Mutating a minibinder against a PorT family protein

Our target was a PorT family protein from Bacteroidota, with this sequence: MKKTILLVAIALIGFNANAQSVDFGVKAGVNFASVSGDDTDDLKSRTGFHFGVTAGLAVSDNFSVQSGLIYSQQGAEYEASEGYDGSYKLDYLNIPVMARFQVGDGFSVEAGPQIGFLLSANEEYSSDGDSGEEDIKDFIKSTDIAVGVGVNYAMASGLNIGARYNLGVSEIFEENSGKNQNAVFQVSIGYVFGKGGGSGD

The minibinder started out as: QLRKYSLAPPEAPSEPGEGESPFGRWKVERLSDGRVLLKFESKKVSLSEEAPVEEAVKANMPLYKEFLQALKAAKAQ

Predicted structure:
């Protein structure tokens, strides 16, 4: 345990020592989450939100690495028989690692891997005054792997707006005979600290 | 109308069919007296219920709930 913690600390310190411009911020936004793969015609997207902290590392004038710790509401909705509506609510803590390339004034494109850790999983349903919720965490894999692509527009003030599509490459369900992955479209607003302080560098 | 696999619980239990879900298998059989047999099963748990075809839809989700709860109890052992 101490050696593992020390190795992580050394890597973070070494990374910072080689790069003097780490930018910290926050972001929040909306998710349009779905489940892709085998036999998903009966599923609809779930609208949710995401929120978290961000860290950006400038590598060169036009290239940066963007990461963060992002709480993300994912899953899907379904229509059950005779007016029952239901949803799979899968909530994750996501760590994206995105390569971001500036391709215009304030405008960037990005791509990279993301790992997610399942925080909670519930199946909810409702109909005509009847509703229920079941904890299904034991049936969902605790780790999610995805690849994201997106765009970001950053303003000099530190305010930014982004859109990202995260396509899961790992299986959602523990004991599923098919193959199903998370697929999440995100629209975000964020703020990077220290940018709006004027001409201070 | 017969689906081997579905991520959603069956939505039309008044018609015969079968399929799989992340939690197990489901099956609907039409009985000769105008009733249906609703079934949810996995390796450790099997629940079924007979209902008039006109009540099949209303019986389906309570049975599914009971199946999920039985599955959770079986996984805890």
């Amino acid at each position: 345990m101490k050696k593992t913690i020390l190795l992580v600390a050394i890597a973070l310190i070494g990374f910072n020592a080689n790069a003097q411009s780490v930018d910290f911020g926050v972001k929040a936004g909306v998710n349009f989450a779905s489940v892709s793969g085998d036999d998903t015609d009966d599923l609809k997207s779930r609208t949710g939100f995401h929120f978290g902290v961000t860290a950006g590392l400038a590598v060169s004038d036009n290239f940066s690495v963007q990461s963060g710790l992002i709480y993300s509401q994912q899953g899907a909705e379904y229509e059950a028989s005779e007016g029952y509506d239901g949803s799979y609510k899968l909530d994750y803590l996501n760590i994206p690692v995105m390569a971001r390339f500036q391709v215009g004034d304030g405008f960037s494109v990005e791509a990279g891997p993301q790992i997610g850790f399942l925080l909670s999983a519930n199946e909810e349903y409702s109909s005509d005054g009847d509703s229920g919720e079941e904890d299904i965490k034991d049936f969902i894999k605790s780790t999610d792997i995805a690849v994201g692509v997106g765009v970001n527009y950053a303003m000099a003030s530190g305010l930014n707006i982004g859109a990202r599509y995260n396509l899961g490459v790992s299986e959602i369900f523990e004991e599923n005979s098919g193959k199903n992955q998370n697929a999440v479209f995100q629209v975000s607003i964020g703020y990077v600290f220290g940018k709006g302080g004027g001409s201070g560098d | 109308q017969l689906r081997k696999y579905s991520l959603a619980p069956p939505e039309a239990p008044s018609e015969p069919g079968e399929g799989e879900s992340p939690f197990g298998r489901w099956k609907v059989e039409r009985l000769s007296d105008g009733r249906v047999l609703l079934k949810f099963e996995s390796k450790k748990v099997s629940l079924s219920e007979e209902a008039p075809v006109e009540e099949a839809v209303k019986a389906n989700m309570p049975l599914y709930k009971e199946f999920l709860q039985a599955l959770k109890a079986a996984k805890a052992q």

All structures, and all judgments of whether a mutation strengthened, weakened or maintained binding, came from computation rather than measurement.

We begin with V57S, in the binder's helix, where the valine rested against target E82. This mutant was a better predicted binder than the starting design and became the reference, the design to beat. The serine only grazed target S81, E82 and Y84, and the binder's K75 lost a salt bridge to target E175, so the contacts do not explain the gain. Perhaps a small polar side chain sat more comfortably beside the glutamate.

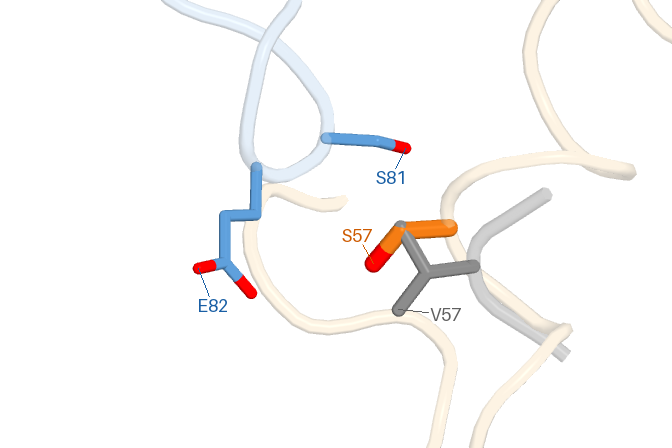
V57S is shown with the old side chain in gray, the new one in orange, and target S81 and E82 in blue. Dashes in these pictures mark polar contacts in a single prediction; the discussion ignores those that don't recur across predictions.

Next came Y5S, A8F, E11Y and P13A, all in the binder's N-terminal loop. Y5 lay against target D38 and D39 and hydrogen-bonded to target N176 and N180. A8 touched target Y78, E11 sat against target A80 and near the like-charged D42, and P13 met target S81. Together the mutations were predicted to be neutral, and the reference stayed. F8 and Y11 found target tyrosines, including Y78, and S5 hydrogen-bonded to the backbone of target D39. Those gains may have been offset by the lost asparagine bonds and by binder positions 9 and 13 letting go.

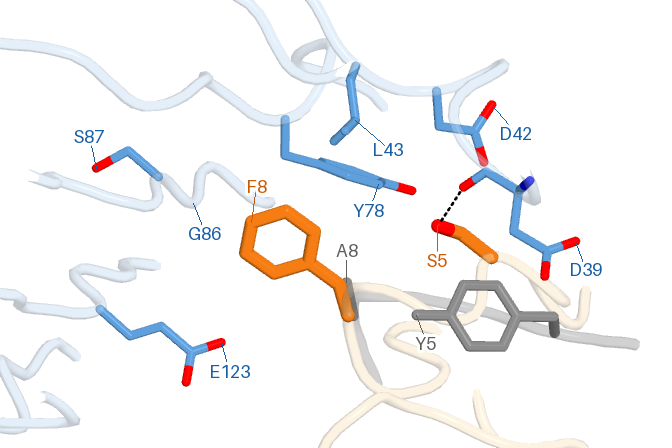
Y5S and A8F appear near target D39, L43, Y78 and E123, with the old binder laid onto the new pose.

Another mutant combined Y5K, P10F, E11A and L68M. Y5 and E11 had the contacts just described, P10 made a backbone hydrogen bond to target S81, and L68, in the helix, touched target E134. It came out ahead in the prediction and became the reference. The binder shifted, F10 settled against target Y84 and Y125, and L7 gained a backbone hydrogen bond with target D39. K5 touched target D39, while M68 stayed on target E134. Aromatic packing and less negative charge near the target's aspartates are plausible reasons, though this mutant cannot separate them.

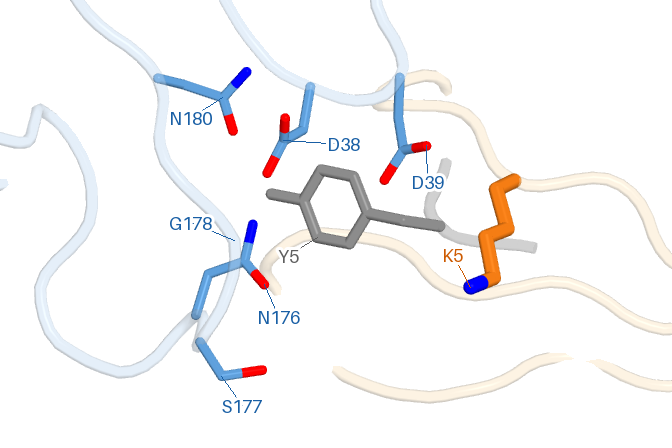
Y5K is shown beside target D38, D39, N176 and N180.

K5E then reversed the charge of the loop lysine that leaned on target D39. Predicted binding was essentially unchanged, so the lysine stayed. The glutamate sat close to that same aspartate, where we would expect repulsion, which suggests that charge at binder position 5 mattered little.

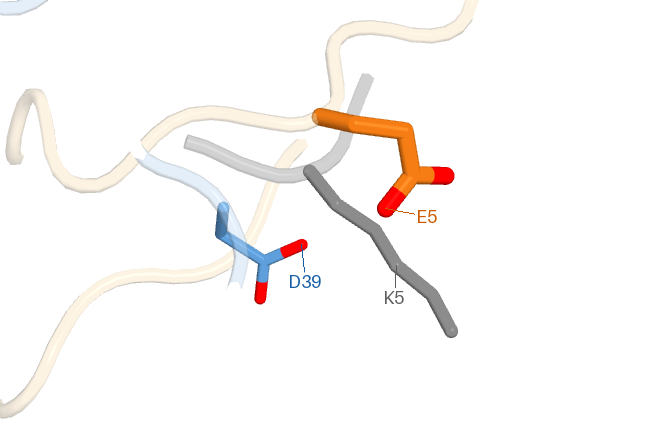
K5E is shown next to target D39.

The same lysine was changed in the pair K5I and L7R. L7 nestled among target V35, L43, F173 and N180, with backbone hydrogen bonds to target D39 and Y88. The pair was expected neither to help nor to hurt, and was not kept. I5 had no lasting contact. R7 preserved the backbone bonds and the contact with target L43, and formed a salt bridge with target D39, which may have made up for the lost hydrophobic packing.

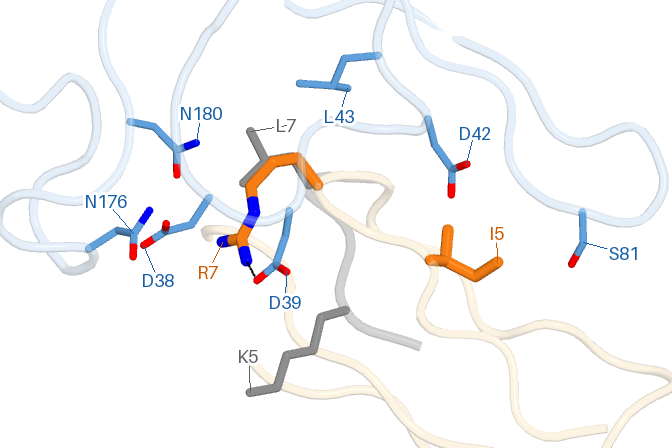
L7R and K5I are shown with target D38, D39, D42 and L43.

Now consider F10I, P22M, S57I and M61Y. In the binder's loops, F10 lay on target Y84 and Y125, and P22 on target F173. In the helix, S57 brushed target Y84, and M61 stretched across target Y125, S126, S127, D130 and S131. This was a much poorer predicted binder, and the reference held. Although M22 added target Y88, I10 and I57 had no steady partner, and Y61 touched only target Y84. Losing the packing around target Y125 from both loop and helix was the likely cost.

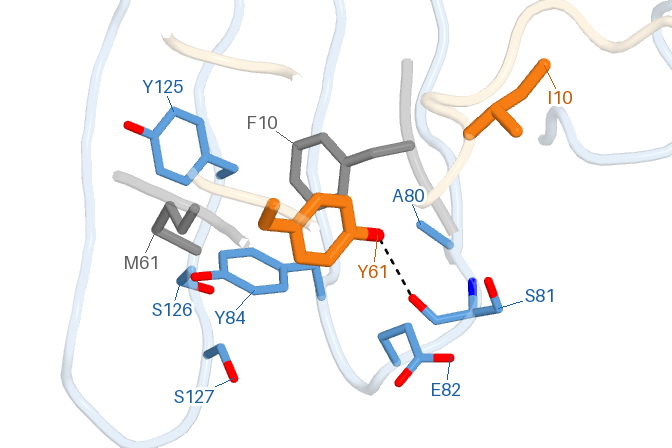
M61Y and F10I are shown with target Y84, Y125, S126 and S127.

F10M and K65S were tried together. Both old residues touched target Y125, and K65, in the helix, also hydrogen-bonded to the backbone of target S131. The prediction put this mutant far behind, and it was dropped. The binder could not be placed reliably, so we have no new contacts to read. Possibly methionine could not replace a flat ring against the tyrosines, or serine was too short to stand in for lysine.

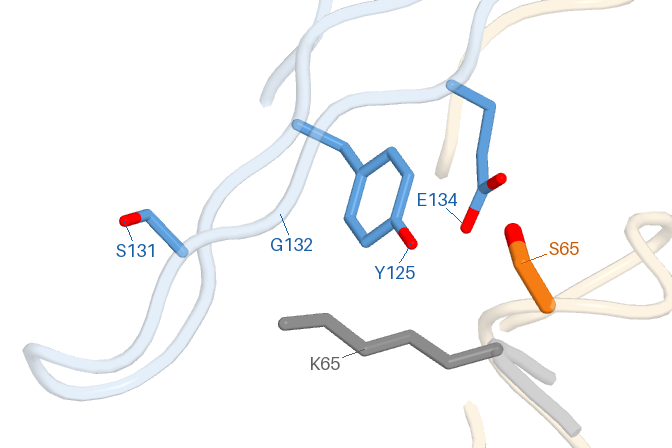
K65S appears near target Y125, S131 and E134, with the mutant laid onto the earlier design's pose.

The following mutant carried L7R, P13V, F23K and M61H. L7 and M61 sat as before, P13 skimmed target E82 and Y84, and the loop residue F23 pressed against target Y88, I136 and F139. The set was predicted to be strongly deleterious and was discarded. No dependable model of the complex emerged. Since L7R had been tolerated in other company, suspicion falls more on putting a charge into the hydrophobic site of F23, or on losing M61.

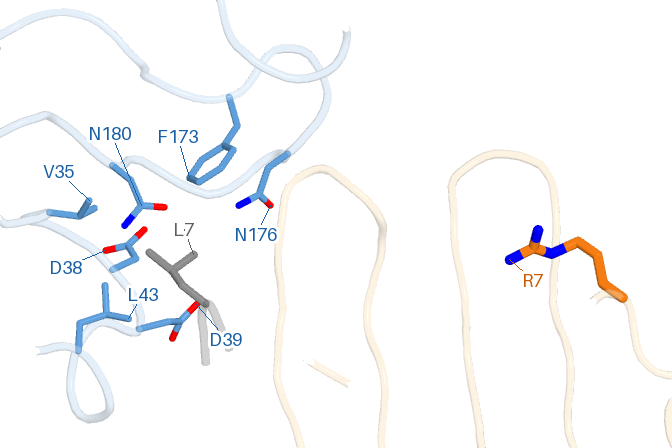
L7R appears among target V35, D39, L43 and F173, with the mutant laid onto the earlier design's pose.

Then came P9M, A11W, S57I and M61Y. P9 rested on target Y78, A11 and S57 lightly touched target Y84, and M61 covered the target stretch beginning at Y125. These mutations were expected to hurt badly, and none was retained. Again the binder's placement was uncertain. Larger side chains may have crowded target Y84, and S57I and M61Y had already appeared together in a poor mutant, but we cannot blame any one change.

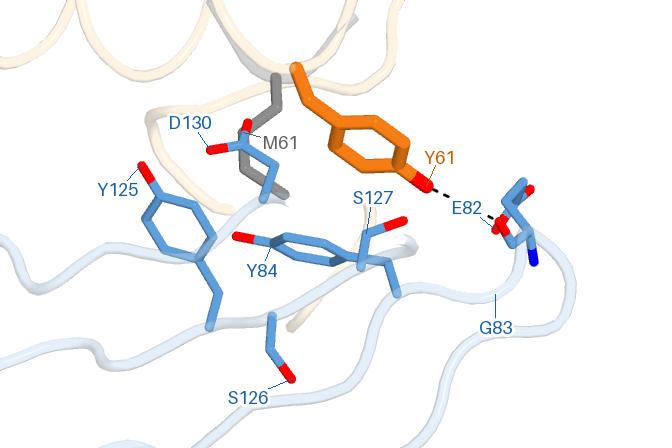
M61Y is shown with target Y84, Y125, S127 and D130.

P13L and E20R changed the loop proline that skimmed target E82 and Y84, and a glutamate in the binder's first strand that had no regular partner. The pair was predicted to stabilize the complex and gave us a new reference. R20 formed a salt bridge with target D39 and hydrogen bonds to target N176, N180 and the backbone of D38. L13 lay against target E82 and bonded to it through its own backbone. Replacing an acid with a long, positive hydrogen-bond donor probably suited this acidic, polar patch, though L13 may have contributed.

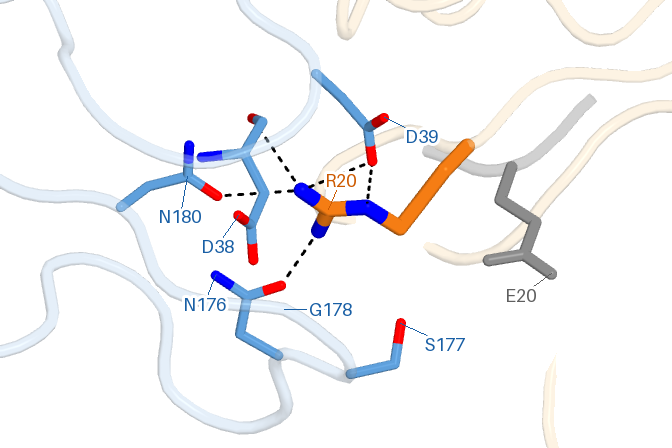
E20R is shown with target D38, D39, N176 and N180.

Back in the helix, S57L was paired with P62A. By now the backbone of S57 hydrogen-bonded to target Y84, while P62 made no consistent contact. The mutant fell behind in the prediction and was set aside. L57 kept the bond and added packing on target Y84, and A62 stayed clear, so the contacts offer no obvious cause. The result did fit the earlier hints that serine suited position 57 better than hydrophobic residues did.

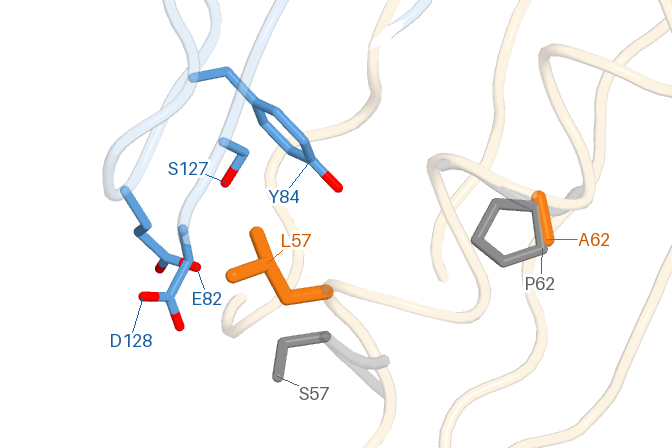
S57L and P62A are shown near target E82, Y84, S127 and D128.

A8S altered a loop alanine that sat against target Y78 and A80. It was predicted to be deleterious, and the alanine remained. Serine held on to target Y78 but lost A80. A hydroxyl is costly to strip of water, and probably matched this nonpolar spot less well than a methyl group.

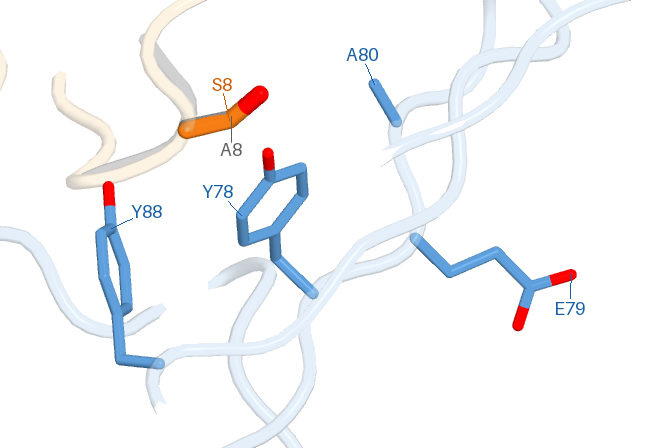
A8S is shown with target Y78, A80 and Y88.

Next were G34D, in the binder's third strand with no stable target contact, and N60M, in the helix against target Y84. They made a poorer predicted binder, leaving the reference in place. Neither new residue engaged the target, while F10 lost target Y125 and L13 lost target E82. The asparagine may have helped seat this region, or replacing glycine may have strained the fold.

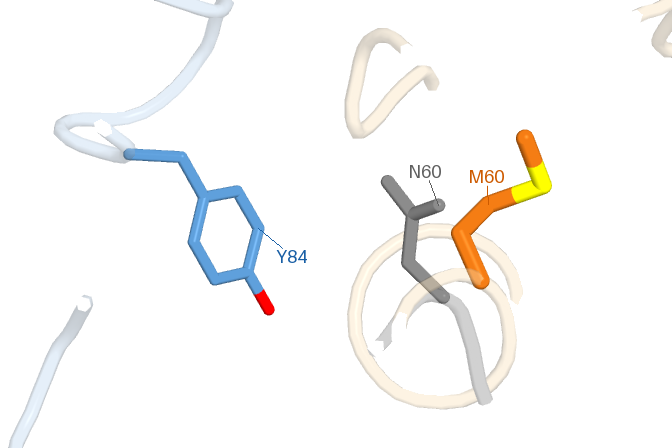
N60M is shown beside target Y84.

L13K and R20N revisited the leucine on target E82 and the arginine bonded to target D38, D39, N176 and N180. The pair was predicted to destabilize the complex greatly and was rejected. K13 only brushed target S81 and E82, and N20 kept none of the arginine's contacts. Asparagine is uncharged and was probably too short to span that patch, though again both positions changed at once.

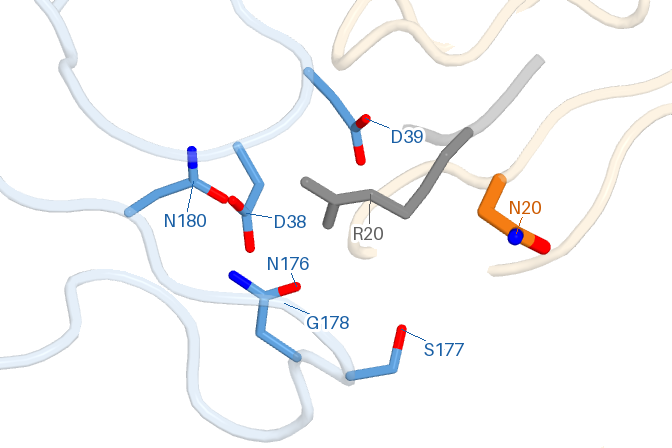
R20N is shown with target D38, D39, N176 and N180.

M68L restored the original helix residue where methionine touched target E134 and F139. This mutant came out far behind in the prediction, so M68 stayed. Leucine reached target E134 but not F139, and farther away F10 slipped off target Y125 and L13 lost its bond to target E82. The longer, more flexible methionine apparently helped seat the whole binder. Because this mutation came alone, we can assign the effect to position 68.

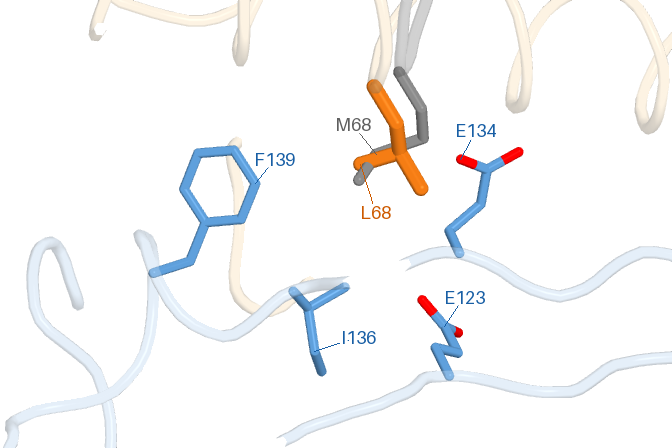
M68L is shown with target E123, E134, I136 and F139.

F40Y and K75Q changed a third-strand residue with no steady target contact and a helix lysine lying on target D138 and F139. The pair was predicted to be beneficial and became the reference. Y40 stayed off the target, Q75 kept only target F139, and around target E82 the binder gained a hydrogen bond from S14 but lost packing from L13. These small shifts do not clearly explain the improvement.

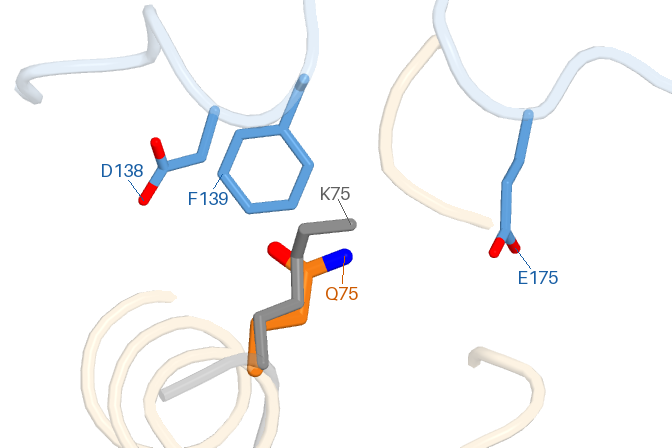
K75Q is shown with target D138, F139 and E175.

That mutant was the best overall, and a far better predicted binder than the start. It carried Y5K, P10F, E11A, P13L, E20R, F40Y, V57S, L68M and K75Q.

Its sequence was: QLRKKSLAPFAALSEPGEGRSPFGRWKVERLSDGRVLLKYESKKVSLSEEAPVEEASKANMPLYKEFMQALKAAQAQ

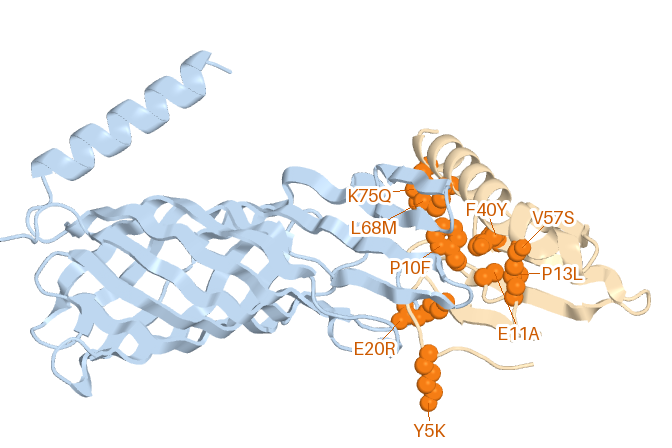
The whole final complex is shown with the target in pale blue, the binder in pale orange, and side chains that differ from the start as orange spheres.

So what did this target want? The predictions favored covering its aromatic residues. Against target Y78, Y84 and Y125, that meant a small nonpolar residue at binder position 8, proline at 9, an aromatic ring at 10 and a flexible methionine at 61. Against target F139, it meant phenylalanine at 23 and methionine at 68. Of these, only positions 8 and 68 were tested alone.

The predictions also favored long, positive side chains that reached the target's acids, notably arginine at binder position 20 facing target D39, which arrived together with leucine at 13. In the final model, the binder's K65 and K72 likewise paired with target D130 and E134. Serine was preferred at binder position 57, while position 5 was tolerant.

The clearest changes to avoid, by these predictions, were leucine at binder position 68 and serine at 8. Combined mutations also argued against replacing the binder's F10, R20 or M61, shortening K65, putting a charge at 23, or placing a bulky hydrophobic side chain at 57.